# Nanobody recognition of a strand and helix surface on an MPN domain

A surface that mixes exposed backbone, hydrophobic side chains and charges requires a binder to bury nonpolar groups without leaving polar ones unpaired. The target, an MPN domain-containing protein from Bacteroidales, posed this problem across its strands and neighboring helices. All structures and binding outcomes described here were computed, not measured.

Target sequence: MQIRSSQDIAKVMAVAFEDCMEHHEEVSVLFLNRQNRVLGISTISKGGMNEATVDIRIILQTALKVHSAGIALSHNHPAGTALPSSQDIELTRKIKMGCQAIGIDLLDHLIITSDSYSSFADEGLL

Starting nanobody: QVQLVESGGGSVQAGGSLRLSCAASGQTSSINVFGWFRQAPGKEREGVAALATSNGRTYYADSVKGRFTVSLDNAKNTVYLQMNSLKPEDTALYYCAADVTGDVLSLEPEVYDYWGQGTQVTVSA

Modelled complex:
């Protein structure tokens, strides 16, 4: 599958959150090659977007293992708002710094709810 | 160590169905992802479907979406590939694979640590 927009990321990632959407937060990473084709998807946290449950080293290690050129983050908000928290913003910045250090692009971070999503890239938050 | 044994291959006419099985043995609790791959003569091995053992989530190649379904029986440590609406283009040697080091739903063969010997699927026009 080739990714052309945040809507494409949202479609792929909506399946990943289907069974947890209104119950609890999960964090998933989409791995992409240089042509923006999906290499794979990993669920990296079942406890939300915080440093206790999201290990940046695992994200970067996994991205290298599958030969990624870029990654996209996503997580769901069971409460139904697609607005990022201050924790979401800060952890995204750290992940972006880590990606830059090893030559991988952080292409986007999506916050997904049952009926909508928001995109850090679209909102100018990357 | 993990061993994977595929079965269920065979010959079928276009439009038919087959169900492949992959029995895992050994250190099966270490398996994070199962993958199904296929290789037609003269072509590269390509990913077909993947299944994560922790949550049952799946990922499919575009060429098989809606026709193939991967599933897991944890009690038997057996992963299945239900193949419906088969086409001659689906003719290939089908391999089961297991990833014990990562947790990535991936169609890239390099992700997988262990491989079966394969089972042949032949679809006639």
């Amino acid at each position: 599958m080739q990714i052309r927009s945040s809507q494409d990321i949202a479609k792929v990632m909506a399946v990943a959150f289907e069974d947890c959407m209104e119950h609890h937060e999960e964090v998933s990473v989409l791995f992409l090659n240089r042509q923006n084709r999906v290499l794979g998807i990993s669920t990296i946290s079942k406890g939300g977007m915080n440093e206790a449950t999201v290990d940046i080293r695992i994200i970067l290690q996994t991205a290298l293992k599958v030969h990624s050129a870029g990654i996209a983050l996503s997580h769901n908000h069971p409460a139904g708002t697609a607005l990022p928290s201050s924790q979401d913003i800060e952890l995204t910045r750290k992940i972006k710094m880590g990606c830059q250090a090893i030559g991988i692009d952080l292409l986007d971070h999506l916050i997904i709810t049952s009926d909508s999503y928001s995109s850090f890239a679209d909102e100018g938050l990357l | 160590q993990v061993q994977l044994v595929e079965s269920g291959g065979g010959s079928v006419q276009a439009g038919g169905s087959l169900r492949l099985s992959c029995a895992a043995s050994g250190q099966t609790s270490s398996i994070n992802v199962f993958g199904w791959f296929r290789q037609a003569p003269g072509k590269e091995r390509e990913g077909v479907a993947a299944l994560a053992t922790s949550n049952g989530r799946t990922y499919y190649a575009d060429s098989v979406k809606g026709r193939f379904t991967v599933s897991l029986d944890n009690a038997k440590n057996t992963v299945y590939l239900q193949m419906n609406s088969l086409k001659p283009e689906d003719t290939a040697l089908y391999y089961c694979a297991a990833d014990v080091t990562g947790d990535v739903l991936s169609l890239e063969p390099e992700v997988y640590d262990y491989w079966g010997q394969g089972t042949q699927v032949t679809v006639s026009a």

In the starting model, the binder's CDR3 loop hydrogen-bonded along target Leu39 to Ser42 and reached helical target residues Lys65 and Val66. Binder Arg57, in CDR2, formed a salt bridge with target Glu26. Each variant mutated the running best, initially this nanobody.

## 1. p.Asn55Trp, p.Ser106Trp and p.Val111Glu

In CDR2, Asn55 grazed target Thr43 and Lys46. In CDR3, Ser106 hydrogen-bonded to the target Leu39 backbone and Val111 rested against target Val66. Predicted binding was much weaker. No reliable pose emerged; crowding or an added charge beside a hydrophobic residue may have contributed.

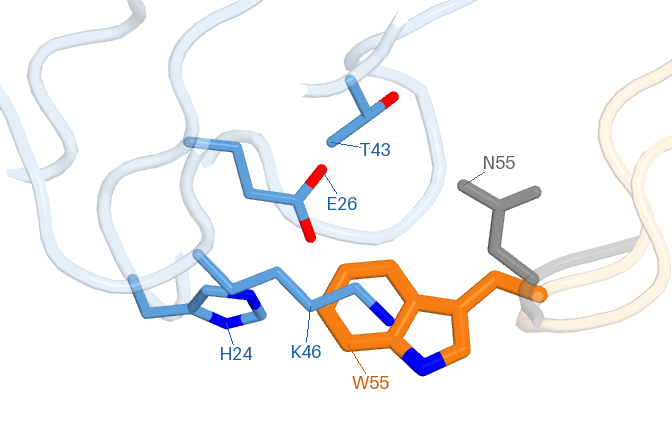
p.Asn55Trp overlaid on the earlier pose, with the old side chain gray, the new one orange and target His24, Glu26, Thr43 and Lys46 blue. These views use one predicted model apiece and draw its polar contacts as dashes; the text goes by what most predictions agree on, which may be fewer bonds.

## 2. p.Leu107Tyr

Leu107 in CDR3 only brushed target Leu39. The mutation was computed to be unfavorable. The binder could not be placed confidently, and so marginal a contact did not explain why.

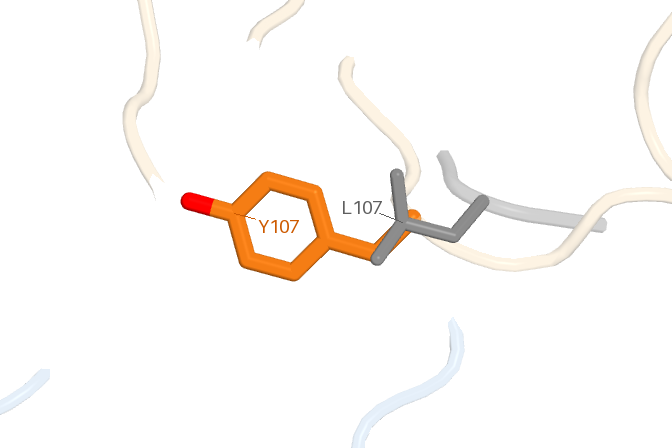
p.Leu107Tyr, with no target residue close enough to draw.

## 3. p.Gly102Ile

Gly102 in CDR3 scarcely reached target Lys65. The mutation was predicted to strengthen binding, and this variant became the running best. Ile102 packed against target Val66, while binder Asn55 gained a hydrogen bond to target Thr43. The added side chain probably covered helix surface that glycine left exposed.

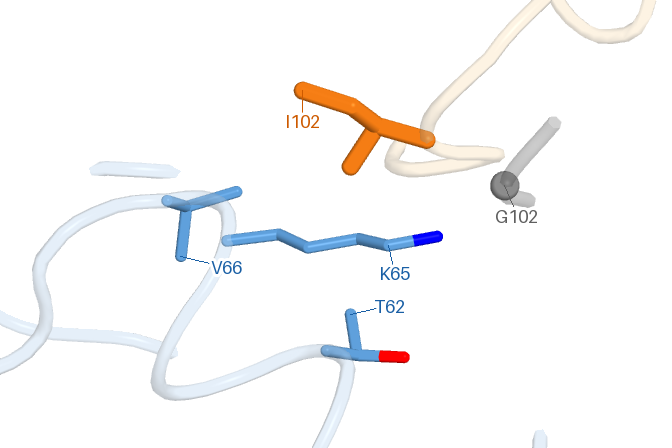
p.Gly102Ile beside target Thr62, Lys65 and Val66.

## 4. p.Asn55His, p.Val104Met and p.Leu105Val

Asn55 hydrogen-bonded to target Thr43. In CDR3, Val104 nestled among target Phe31, Gly40, Ile41 and Val66, while Leu105 held target Ile41 through packing and backbone pairing. Predicted binding was essentially unchanged, and the running best stood. His55 lay against target Thr43 and Lys46, Met104 added target Leu39, and Val105 kept both interactions, suggesting some tolerance in hydrophobic size.

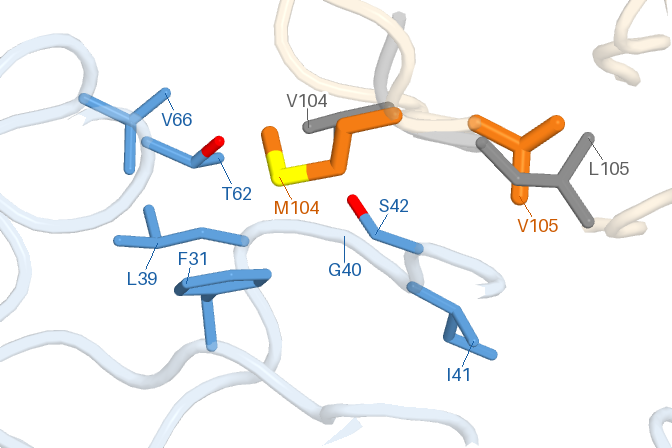
p.Val104Met and p.Leu105Val with target Phe31, Leu39, Ile41 and Val66.

## 5. p.Arg57Tyr, p.Ile102Gly and p.Val104Pro

Arg57 hydrogen-bonded to the target Ala16 backbone and formed salt bridges with target Asp19 and Glu26. Binder Ile102 touched target Val66, and Val104 occupied the patch around target Phe31. The predicted effect was strongly negative. No dependable pose remained, perhaps reflecting lost charge, lost packing or proline's constraint on the backbone.

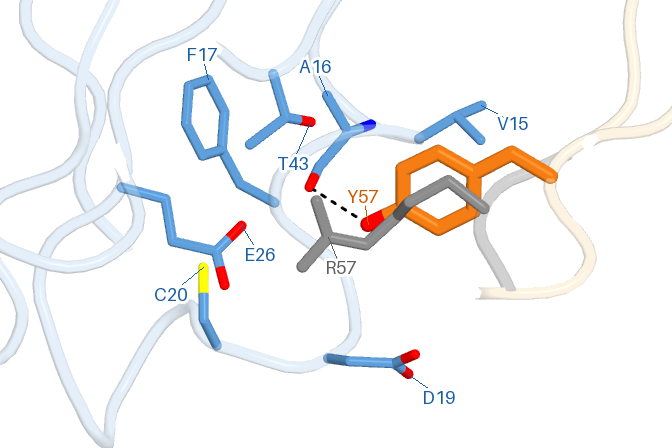
p.Arg57Tyr near target Ala16, Asp19, Glu26 and Thr43.

## 6. p.Arg57Trp, p.Tyr59Pro and p.Leu105Gln

Arg57 paired with the target's two acidic residues, Tyr59 in CDR2 covered target Val38 and Ile41, and Leu105 held target Ile41. The combination was expected to hurt binding. In a shifted pose, Trp57 met hydrophobic target residues including Val12, Val15 and Val38, Pro59 lost steady contact, and Gln105 kept leucine's interactions. The new packing apparently could not repay the losses, which included both salt bridges.

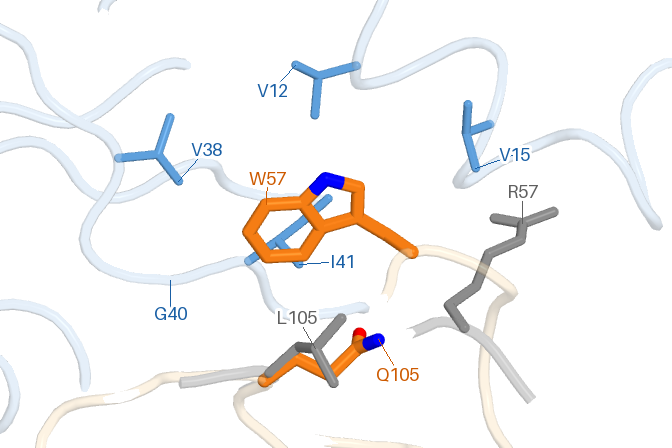
p.Arg57Trp and p.Leu105Gln near target Val12, Val15, Val38 and Ile41, with the old binder overlaid on the new pose.

## 7. p.Ser106Gln

Ser106 hydrogen-bonded to the target Leu39 backbone. This single mutation was predicted to weaken binding greatly. No trustworthy pose was found. Glutamine can also donate hydrogen bonds, but was probably too long for a position so close to the strand.

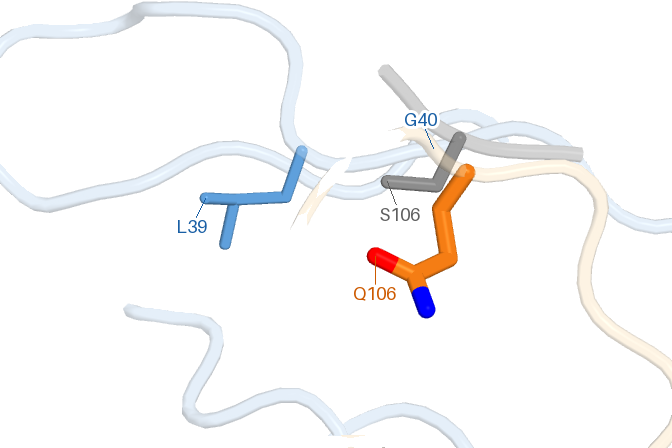
p.Ser106Gln beside target Leu39 and Gly40.

## 8. p.Tyr59Phe and p.Ser106Ala

Each mutation removed a hydroxyl: Tyr59 had covered target Val38 and Ile41, and Ser106 had bonded to target Leu39. The predicted effect was negative. Ala106 lost that hydrogen bond, and the pose shifted, placing Phe59 against target Val38 and Leu39. Binder Asp62 gained a salt bridge to target Arg37, but Arg57 lost its bridge to target Glu26. Either hydroxyl may have helped hold the original alignment.

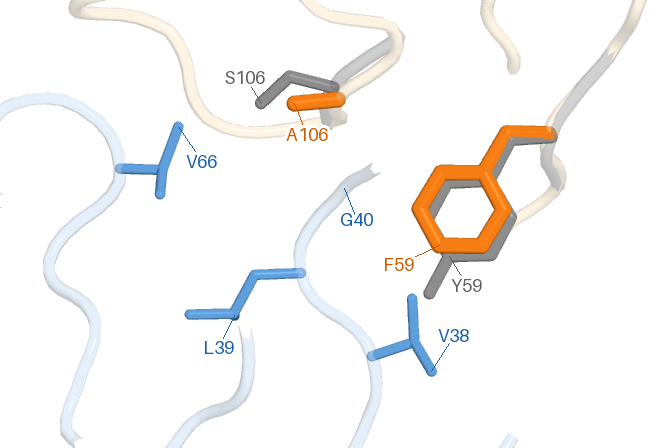
p.Tyr59Phe and p.Ser106Ala near target Val38, Leu39, Gly40 and Val66, with the old binder overlaid on the new pose.

## 9. p.Ile102Leu

Ile102 rested on target Val66. Its isomer was computed to be roughly neutral and was not retained. Leu102 leaned on target Lys65 instead, suggesting that either shape could cover the helix.

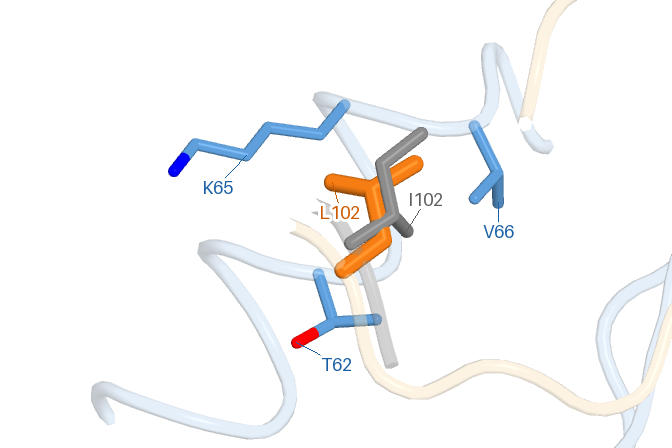
p.Ile102Leu beside target Thr62, Lys65 and Val66.

## 10. p.Ser54Leu, p.Arg57Leu and p.Leu105Asp

Ser54 in CDR2 skimmed target Lys46, Arg57 bridged target Asp19 and Glu26, and Leu105 held target Ile41. Predicted binding was weaker. Leu54 made no lasting contact, Leu57 offered only packing against target Ala16 and Ile41, and Asp105 kept just the backbone bond. Removing charge at one site and adding it at a hydrophobic one could both have been costly.

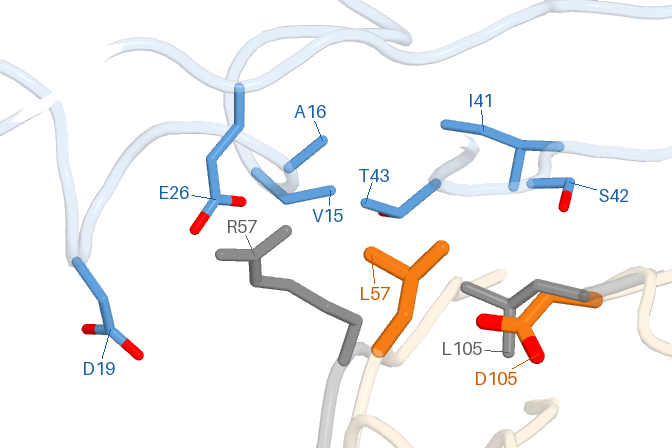
p.Arg57Leu and p.Leu105Asp with target Ala16, Asp19, Glu26 and Ile41.

## 11. p.Asn55Leu, p.Tyr59Phe and p.Leu107Met

Asn55 bonded to target Thr43, Tyr59 covered target Val38 and Ile41, and Leu107 grazed target Leu39. The variant was computed to be highly unfavorable. Leu55 traded the hydrogen bond for contact with target Lys46, Phe59 and Met107 were disengaged, and binder Val104 left target Val66. Several small losses probably accumulated.

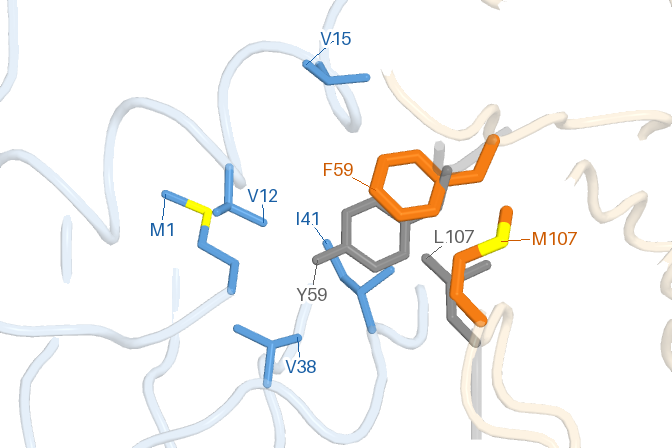
p.Tyr59Phe and p.Leu107Met with target Val12, Val15, Val38 and Ile41.

## 12. p.Thr58His and p.Thr101Val

Thr58 in CDR2 lightly touched target Val15, as Thr101 in CDR3 did target Lys65. The pair was predicted to weaken binding. His58 stayed peripheral and Val101 had no stable partner. Binder Glu108 gained a salt bridge to target Arg37, but Leu105 stopped packing against target Ile41, so the cost may have been indirect.

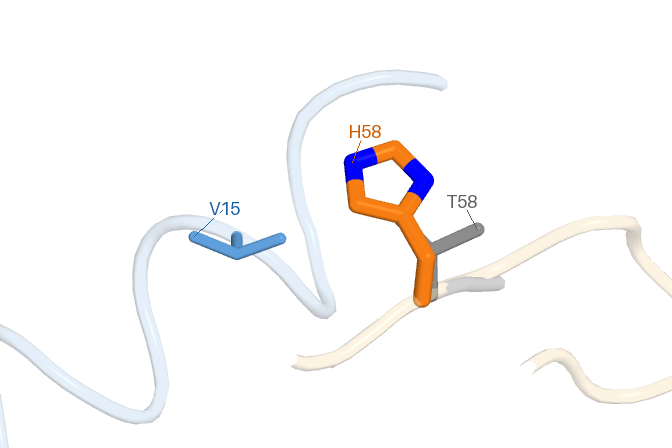
p.Thr58His beside target Val15.

## 13. p.Leu105Met and p.Glu110His

Leu105 held target Ile41, whereas Glu110 in CDR3 had no consistent partner. The predicted effect was positive, making this the running best. Met105 preserved both interactions, and His110 packed against and hydrogen-bonded to target His67. Binder Val104 and Val111 gained contacts with target Thr62 and Val66, respectively. A broader interface plausibly helped, although neither mutation was tested alone.

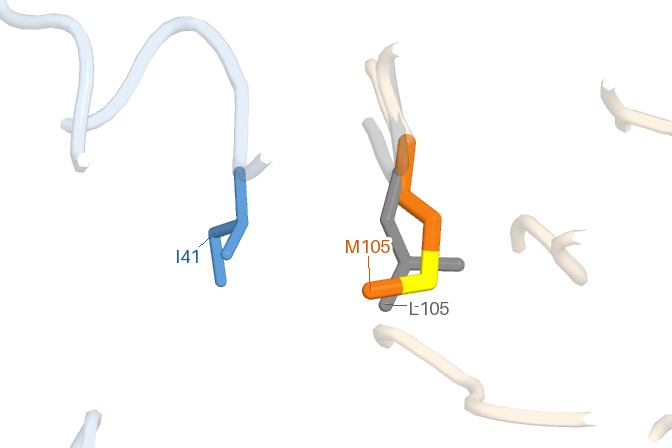
p.Leu105Met beside target Ile41.

## 14. p.Ile102Gly, p.Asp103Tyr and p.His110Glu

Ile102 now lay against target Thr62 and Lys65, Asp103 made a backbone hydrogen bond to target Ser42, and His110 engaged target His67. These mutations were expected to hurt binding severely. Tyr103 kept the backbone bond, but Gly102 and Glu110 were largely out of contact, and CDR2 lost its hydrogen bonds to target Thr43. Undoing two earlier substitutions probably contributed.

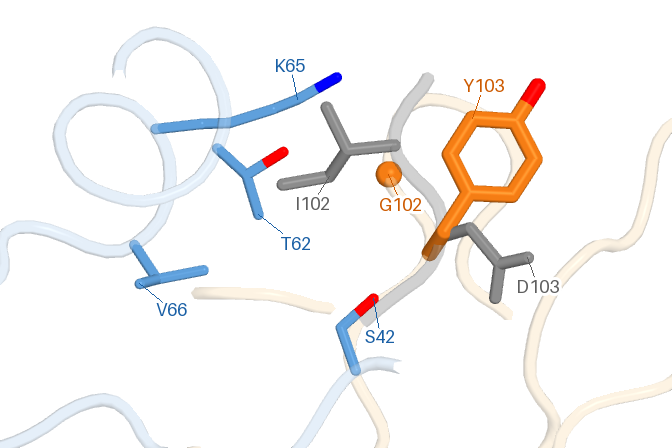
p.Ile102Gly and p.Asp103Tyr with target Ser42, Thr62, Lys65 and Val66.

## 15. p.Asn32Lys, p.Val100Thr and p.Ser106Thr

Asn32 in CDR1 and Val100 in CDR3 lacked steady target contacts, while Ser106 bonded to the target Leu39 backbone. Predicted binding was stronger, and all three mutations entered the running best. Thr106 kept the bond, and Lys32 and Thr100 remained disengaged. Binder His110 and Val111 gained packing against target Val66 and Lys65, respectively. The loop may have settled more favorably, but the contacts did not identify the responsible mutation.

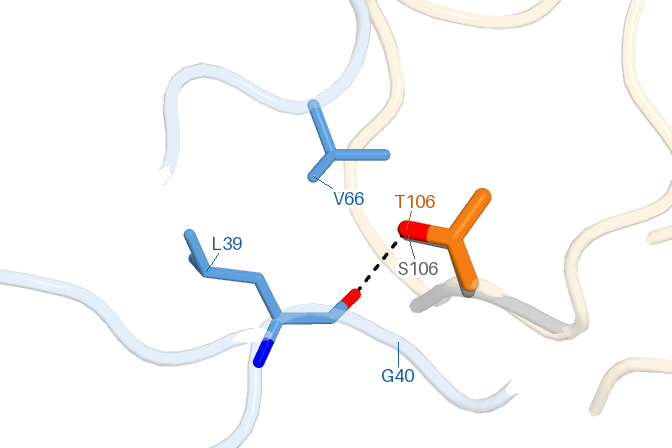
p.Ser106Thr with target Leu39, Gly40 and Val66.

## 16. p.Met105Ile and p.His110Asp

Met105 held target Ile41, while His110 now bonded to the target Lys65 backbone and lay against target Val66 and His67. Predicted binding was far weaker. Ile105 retained only backbone pairing, and Asp110 hardly reached target His67. Both shorter side chains probably left surface uncovered.

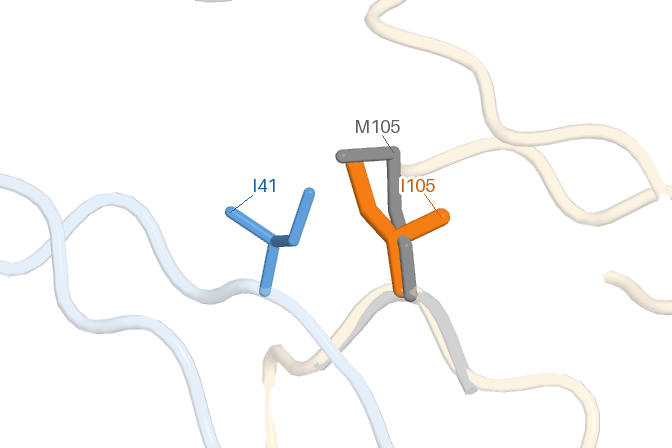
p.Met105Ile beside target Ile41.

## 17. p.Glu108Trp

Glu108 in CDR3 rested against target Leu39. The mutation was computed to be strongly unfavorable. Trp108 found no steady contact, and binder His110 lost its interactions with target Lys65, Val66 and His67. The bulky indole probably disturbed this stretch of the loop.

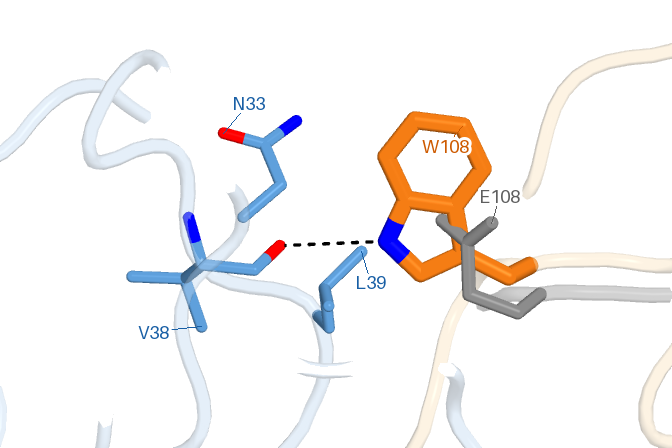
p.Glu108Trp with target Asn33, Val38 and Leu39.

## The resulting design and the target's preferences

Variant 15 was the overall best, with much stronger predicted binding than the start and a confidently modelled interface. It carried p.Asn32Lys, p.Val100Thr, p.Gly102Ile, p.Leu105Met, p.Ser106Thr and p.Glu110His.

Final nanobody: QVQLVESGGGSVQAGGSLRLSCAASGQTSSIKVFGWFRQAPGKEREGVAALATSNGRTYYADSVKGRFTVSLDNAKNTVYLQMNSLKPEDTALYYCAADTTIDVMTLEPHVYDYWGQGTQVTVSA

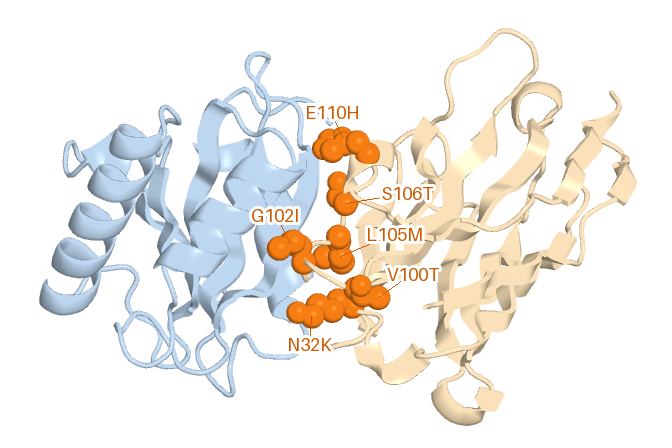
The final complex, with the target pale blue, the binder pale orange and side chains that differ from the start as orange spheres.

The predictions favored a CDR3 paired with the target strand, with hydrophobic side chains at binder positions 104 and 105 near target Phe31 and Ile41, and a small hydroxyl residue at 106 for the target Leu39 backbone. Around the helix, they favored isoleucine or leucine at binder position 102, histidine at 110 and a retained Val111. In CDR2, the preferred designs kept Arg57 facing target Asp19 and Glu26, supported by binder Asn55 and Tyr59.

Single mutations argued against glycine at binder position 102, glutamine at 106, tyrosine at 107 and tryptophan at 108. Less directly, combined mutations suggested avoiding loss of the Arg57 charge, proline at 59 or 104, and acidic residues at 105, 110 or 111.